# Nanobody design against a CRM domain-containing protein from Sulfodiicoccus acidiphilus

The site on this target mixes lysine, arginine and glutamate with nonpolar leucine and isoleucine. A binder must cover such a surface without burying unpaired charges or forcing like charges together. The binder here is a 115-residue nanobody (VHH), numbered sequentially along its chain.

Target: MSVGKRGLTEGSLNEISKRLKREGILKVRMRVAVEDRERFAVDASRRLGAKLLEVRGNTFIVVRDEASTGRGKGSS

Starting nanobody: QVQLQESGGGLVQAGGSLRLSCAVSGISVRNRQLYWYRQAPGKQRELVAIILRSGPPFYADSAKGRFTISRDNTKNTVYLQMDNLKPEDTAVYYCNADDGYDDYWGQGTQVTVSS

All structures and effects come from a structure prediction model, and no binding was measured. Each step changes the parent, the best design up to that point. The starting nanobody has no reliably modelled position on the target.

## Charged positions in the binding loops

Step 1 makes the change Asp98→Tyr in CDR3, and the variant scores below the parent. An aromatic ring replaces a negative charge, but neither design docks reliably, so contacts cannot explain the difference.

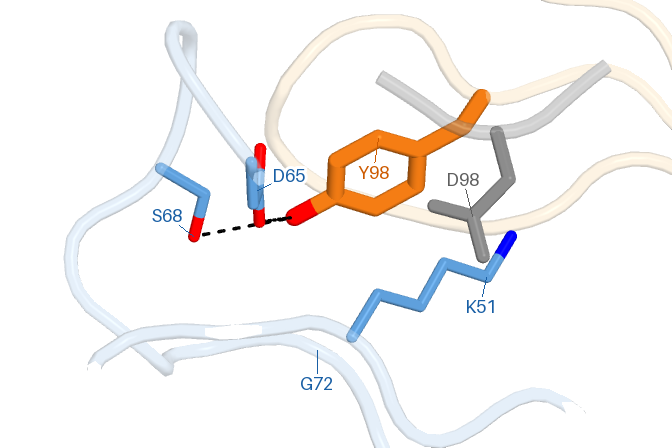
Asp98→Tyr near target Lys51, Asp65, Ser68 and Gly72, with the old binder laid onto the new pose (old side chain gray, new orange, target residues blue). Dashes in these pictures mark polar contacts in a single prediction; only those that persist from model to model count as bonds in the text.

Step 2 introduces Arg53→Glu in CDR2, and predicted affinity rises sharply. The nanobody now has a defined pose, in which Glu53 forms a salt bridge with target Arg56. The charge reversal probably turns a repulsion into an attraction. This variant becomes the parent.

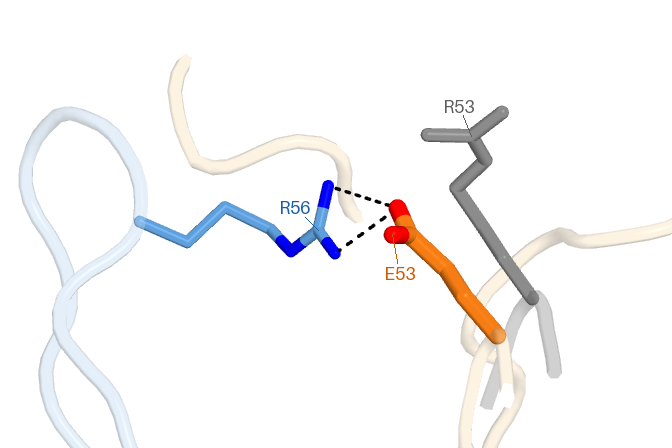
Arg53→Glu beside target Arg56.

Step 3 combines Gln33→Glu in CDR1, Pro57→Thr in CDR2 and Asp103→Glu in CDR3, and the modelled interaction gets stronger. Gln33 donates or accepts a hydrogen bond with target Glu54. Glu33 instead lies against target Arg56 and forms a salt bridge with it, although it remains near the like-charged Glu54. The longer Glu103 keeps the salt bridge to target Arg29 and also reaches target Lys27. Position 57 has no lasting contact in either form, and binder Tyr35 loses its packing against target Ile61. The added charge pairing is a plausible cause, but no change is isolated. All three are carried forward.

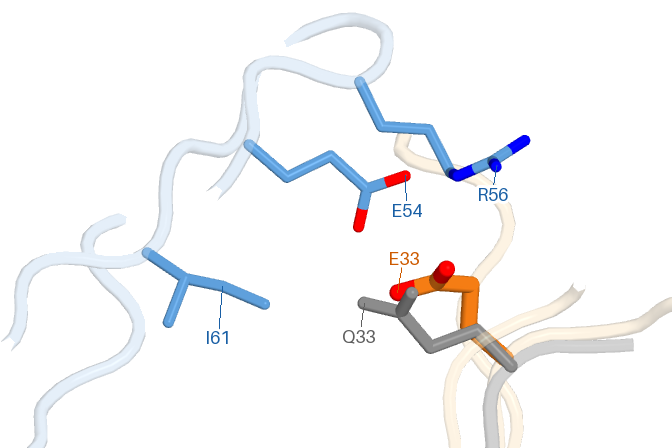
Gln33→Glu with target Glu54, Arg56 and Ile61.

Step 4 brings together Tyr35→His in CDR1 with Asp98→Arg and Asp99→Pro in CDR3; the variant scores far below the parent. No dependable pose remains. In the parent, Tyr35 rests against target Lys27, Asp98 forms salt bridges with target Lys27 and Arg29, and Asp99 grazes target Arg56. An arginine facing these basic residues is likely to be repelled, though the smaller ring or the rigid proline may also contribute.

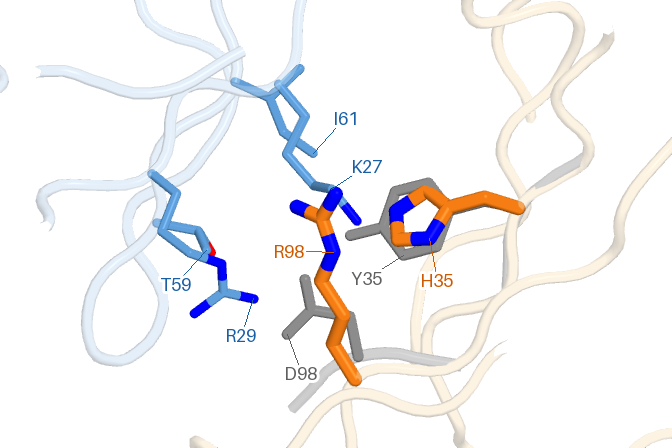
Asp98→Arg and Tyr35→His laid onto the parent's pose, with target Lys27, Arg29, Thr59 and Ile61.

## CDR1 and CDR2 along the target's strands

Step 5, Ser28→Thr in CDR1, leaves predicted affinity essentially unchanged. Neither side chain maintains contact with the target, so the added methyl group has no evident partner. The parent keeps Ser28.

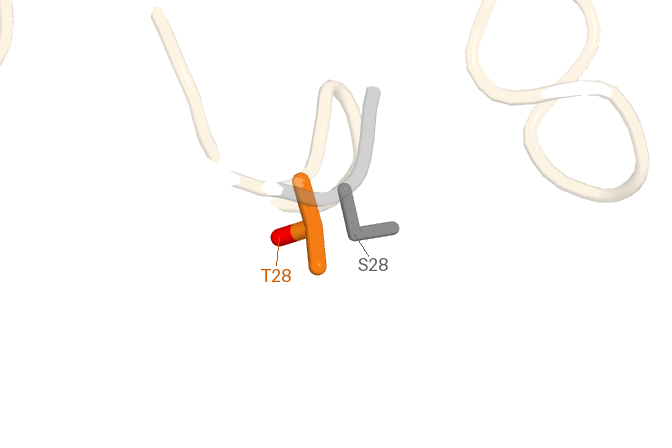
Ser28→Thr, with no target residue close enough to be drawn.

With Leu52→His in CDR2, step 6 is predicted to bind more tightly. Leu52 only brushes target Glu54 and Ile61, and His52 is similarly peripheral to target Glu54 and Arg56. Elsewhere, binder Tyr101 gains packing against target Asn58, and binder Lys64 no longer sits near the like-charged target Arg64. However, binder Leu47 loses contact with target Leu26, and Glu103 loses its bridge to target Lys27. The benefit may come from a small shift of the whole interface, since the local contacts do not explain it. His52 enters the parent.

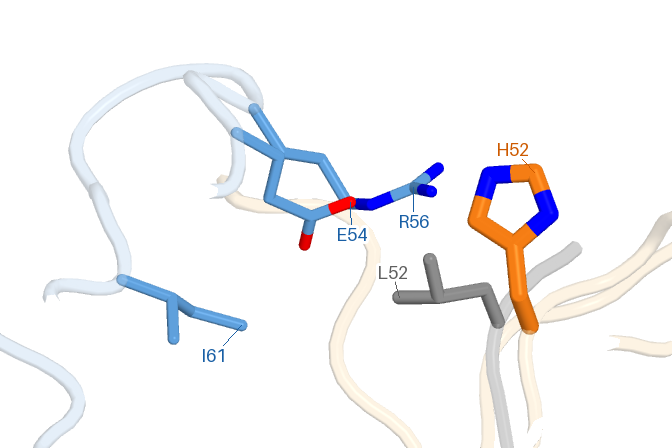
Leu52→His near target Glu54, Arg56 and Ile61.

Step 7 tests Ile50→Thr in CDR2, and the modelled interaction gets much weaker. Ile50 packs against target Ile61, whereas the smaller, polar threonine makes only glancing contact with target Ile25. Binder His52 gains a hydrogen bond to target Glu54, while Tyr101 leaves target Asn58. The lost isoleucine pairing probably matters more than the new polar bond.

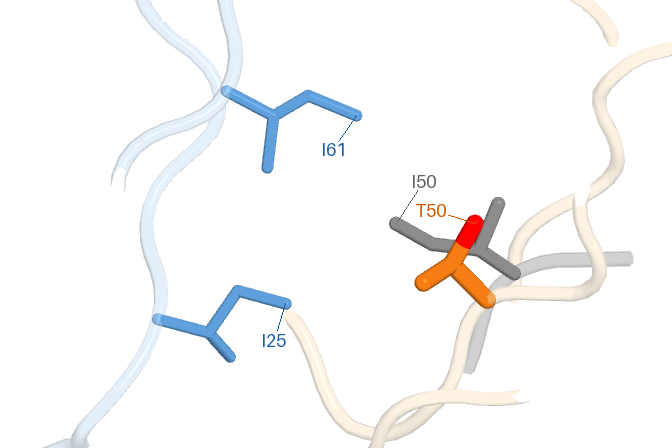
Ile50→Thr with target Ile25 and Ile61.

In step 8, Tyr35→Glu in CDR1 is expected to hurt substantially. Glu35 replaces the ring's packing against target Lys27 with a salt bridge, but it also lies close to the acidic target Glu54. Binder Tyr37 and Asn96 both lose their hydrogen bonds to that lysine. A new salt bridge appears to be poor compensation for disturbing the packing and hydrogen bonds around it.

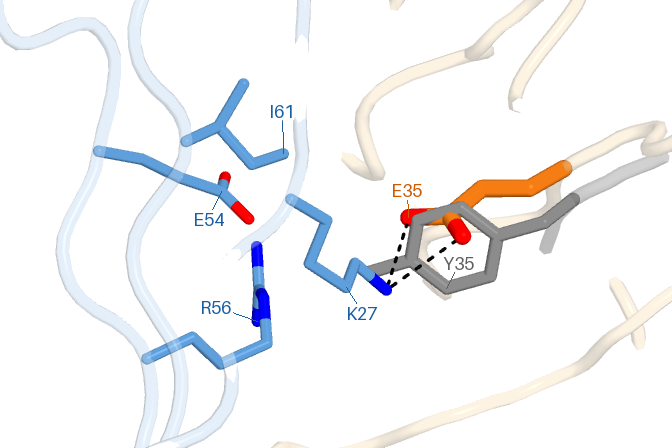
Tyr35→Glu among target Lys27, Glu54, Arg56 and Ile61.

Step 9 makes the CDR2 changes Ile50→Asn, Glu53→Gln and Phe58→Tyr, and predicted affinity falls steeply. Asn50 retains little contact with target Ile61, and Gln53 reduces the salt bridge with target Arg56 to a hydrogen bond. Tyr58 lies against target Leu53 as phenylalanine does. Binder Tyr35 gains packing with target Ile61, His52 packs and hydrogen-bonds with target Glu54, and Tyr101 loses target Asn58. The losses at 50 and 53 are likely causes, but their shares cannot be separated.

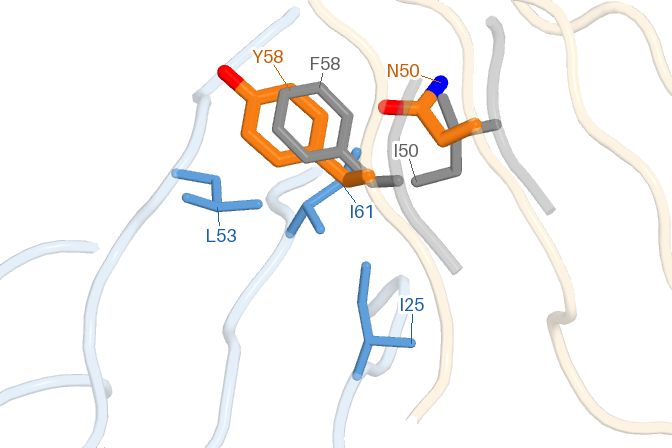
Phe58→Tyr and Ile50→Asn with target Ile25, Leu53 and Ile61.

## CDR3 at the target's strands and loop

Step 10 introduces Glu103→Arg in CDR3, and the variant is predicted to bind far more weakly. The parent's Glu103 pairs with target Arg29; with arginine in its place, the model finds no reliable docking. Replacing the salt bridge with two facing positive charges is the likely explanation.

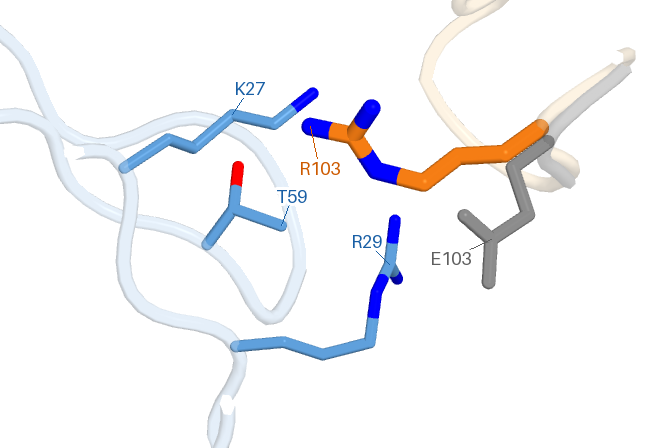
Glu103→Arg laid onto the parent's pose, with target Lys27, Arg29 and Thr59.

Step 11 joins Ile50→Met in CDR2 to Gly100→Val and Tyr101→Phe in CDR3, and it scores well below the parent, by a large margin. The pose becomes uncertain. In the parent, Ile50 meets target Ile61, Gly100 makes a backbone-to-backbone hydrogen bond with target Asn58, and Tyr101 covers target Gly57 and Asn58. Valine could obstruct this close approach, but the more flexible methionine and the missing tyrosine hydroxyl are also possible causes.

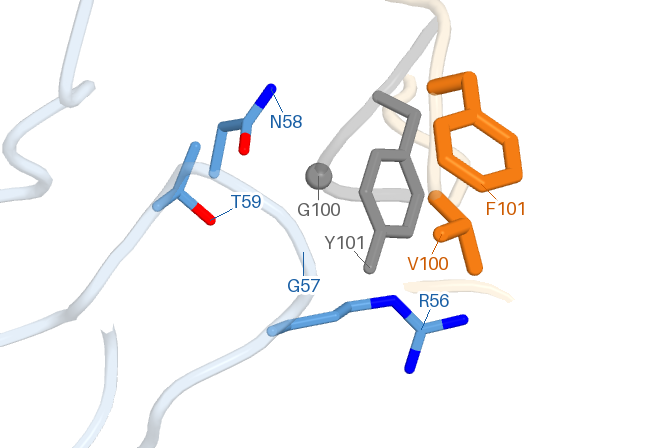
Gly100→Val and Tyr101→Phe with target Arg56, Gly57, Asn58 and Thr59.

## Contacts with target Arg56 and Leu53

Step 12 combines Glu33→Gly in CDR1 with Glu53→Arg and Phe58→Tyr in CDR2, and the modelled interaction gets far weaker. Both glutamates' salt bridges to target Arg56 disappear. Gly33 makes no lasting contact, while Arg53 pairs with target Glu54 but presses against the like-charged Arg56. Tyr58 contacts target Ile25 as well as Leu53. Binder Leu47, His52 and Asp99 gain contacts with target Leu26, Glu54 and Arg56, respectively, and Tyr101 loses target Asn58. Together with step 2, this suggests that pairing with Arg56 is worth more than pairing with Glu54.

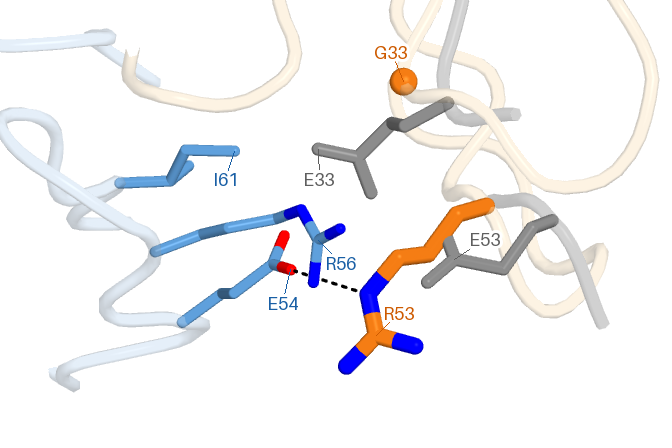
Glu53→Arg and Glu33→Gly with target Glu54, Arg56 and Ile61.

In step 13, Phe58→Val in CDR2 makes predicted affinity fall. Valine keeps the contact with target Leu53 and adds target Ile25. Touching another residue evidently does not ensure a better fit, perhaps because valine offers less nonpolar surface than the ring.

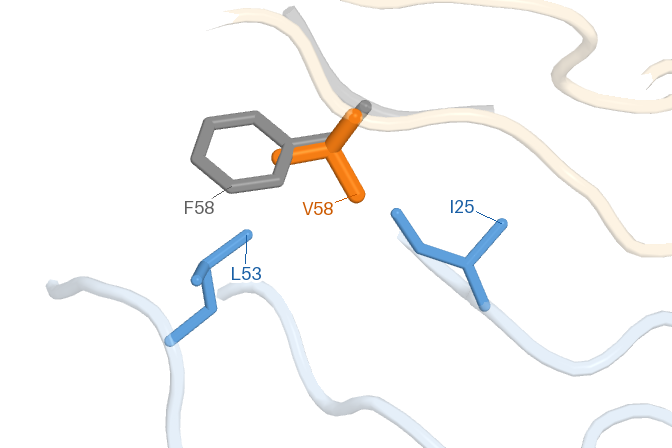
Phe58→Val with target Ile25 and Leu53.

Step 14, Glu53→Pro in CDR2, is expected to hurt severely. The salt bridge with target Arg56 gives way to a faint contact, although binder His52 gains a hydrogen bond to target Glu54. Proline may also distort the loop, but loss of the negative charge fits every alternative seen at this position.

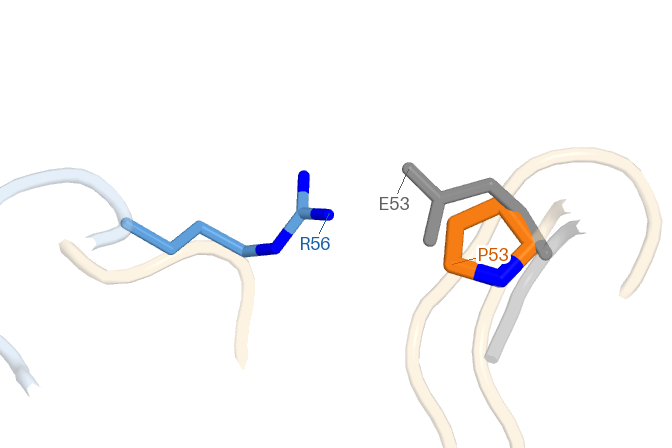
Glu53→Pro beside target Arg56.

Step 15 tests Phe58→His in CDR2, which scores below the parent. Both rings pack against target Leu53, so the contacts alone do not explain the drop. Histidine is smaller and more polar, and together with the valine result this suggests a preference for a large hydrophobic side chain.

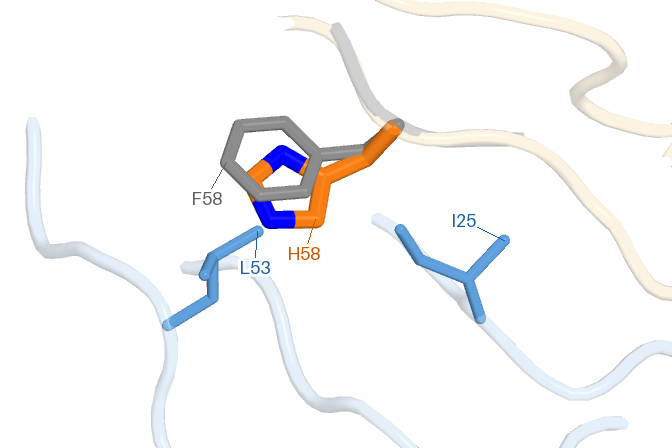
Phe58→His with target Ile25 and Leu53.

## Contacts with target Asn58 and Lys27

With Gly100→Leu in CDR3, step 16 shows a large fall in predicted affinity. The parent's backbone hydrogen bond to target Asn58 gives way to a complex that cannot be placed reliably. Glycine probably permits a close approach or a backbone shape that larger residues cannot, consistent with the valine variant in step 11.

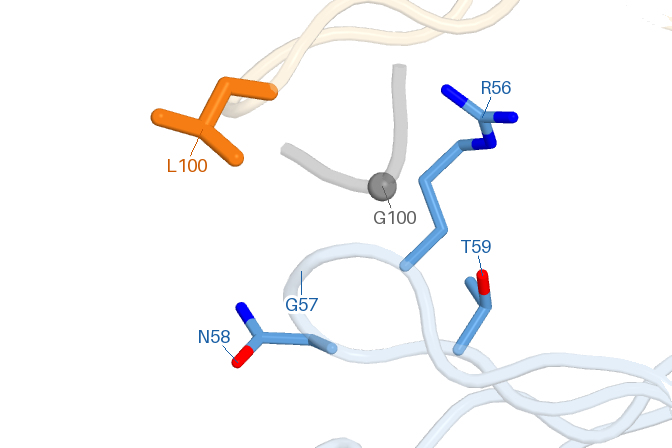
Gly100→Leu laid onto the parent's pose, with target Arg56, Gly57, Asn58 and Thr59.

Step 17 makes Tyr35→Trp in CDR1, Tyr59→Phe in CDR2 and Asn96→Phe in CDR3, and the variant is predicted to bind much more weakly. Its docking is again uncertain. In the parent, Tyr35 packs against target Lys27, Asn96 hydrogen-bonds to the same lysine, and Tyr59 skims target Ile25. Larger rings may crowd the lysine while removing a polar partner, though no single change is isolated.

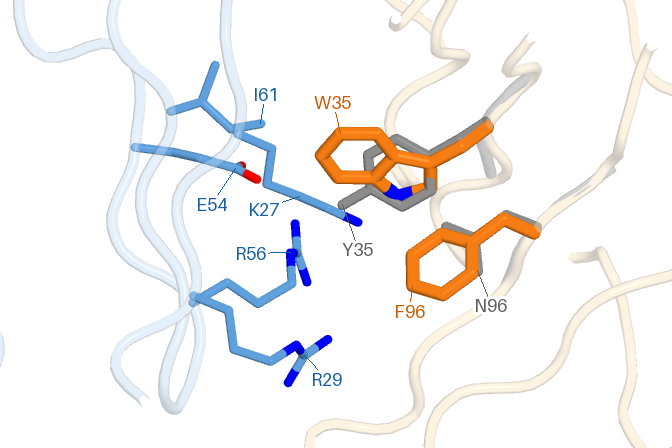
Tyr35→Trp and Asn96→Phe laid onto the parent's pose, with target Lys27, Arg29, Glu54, Arg56 and Ile61.

## The resulting interface

The best design is the one from step 6, carrying Gln33→Glu, Leu52→His, Arg53→Glu, Pro57→Thr and Asp103→Glu. It scores far above the starting nanobody, and its interface is modelled with confidence.

Final nanobody: QVQLQESGGGLVQAGGSLRLSCAVSGISVRNRELYWYRQAPGKQRELVAIIHESGPTFYADSAKGRFTISRDNTKNTVYLQMDNLKPEDTAVYYCNADDGYDEYWGQGTQVTVSS

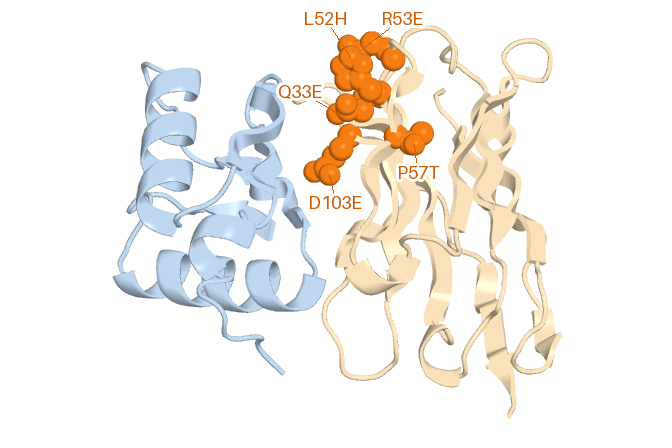
The whole final complex, with the target pale blue, the binder pale orange and side chains that differ from the start as orange spheres.

The predictions favor acidic binder residues opposite the target's basic strands. Glu53 and Glu33 pair with target Arg56, Asp98 with target Lys27 and Arg29, and Glu103 with target Arg29. The evidence is most direct at positions 53 and 103. Target Lys27 also appears to need the packing of binder Tyr35 and the hydrogen bonds of Tyr37 and Asn96.

The nonpolar contacts favor binder Ile50 against target Ile61 and a large hydrophobic ring, Phe58, against target Leu53. Binder Gly100 and Tyr101 fit the target loop at Asn58, and histidine is preferred to leucine at binder position 52. Framework residues, including Leu47 against target Ile25 and Asp61 paired with target Arg64, extend the interface but remain untested.

The predictions argue against positive charge facing the target's arginines, smaller or more polar residues at binder positions 50 and 58, bulk at position 100, and a salt bridge at position 35 that displaces the lysine's existing partners.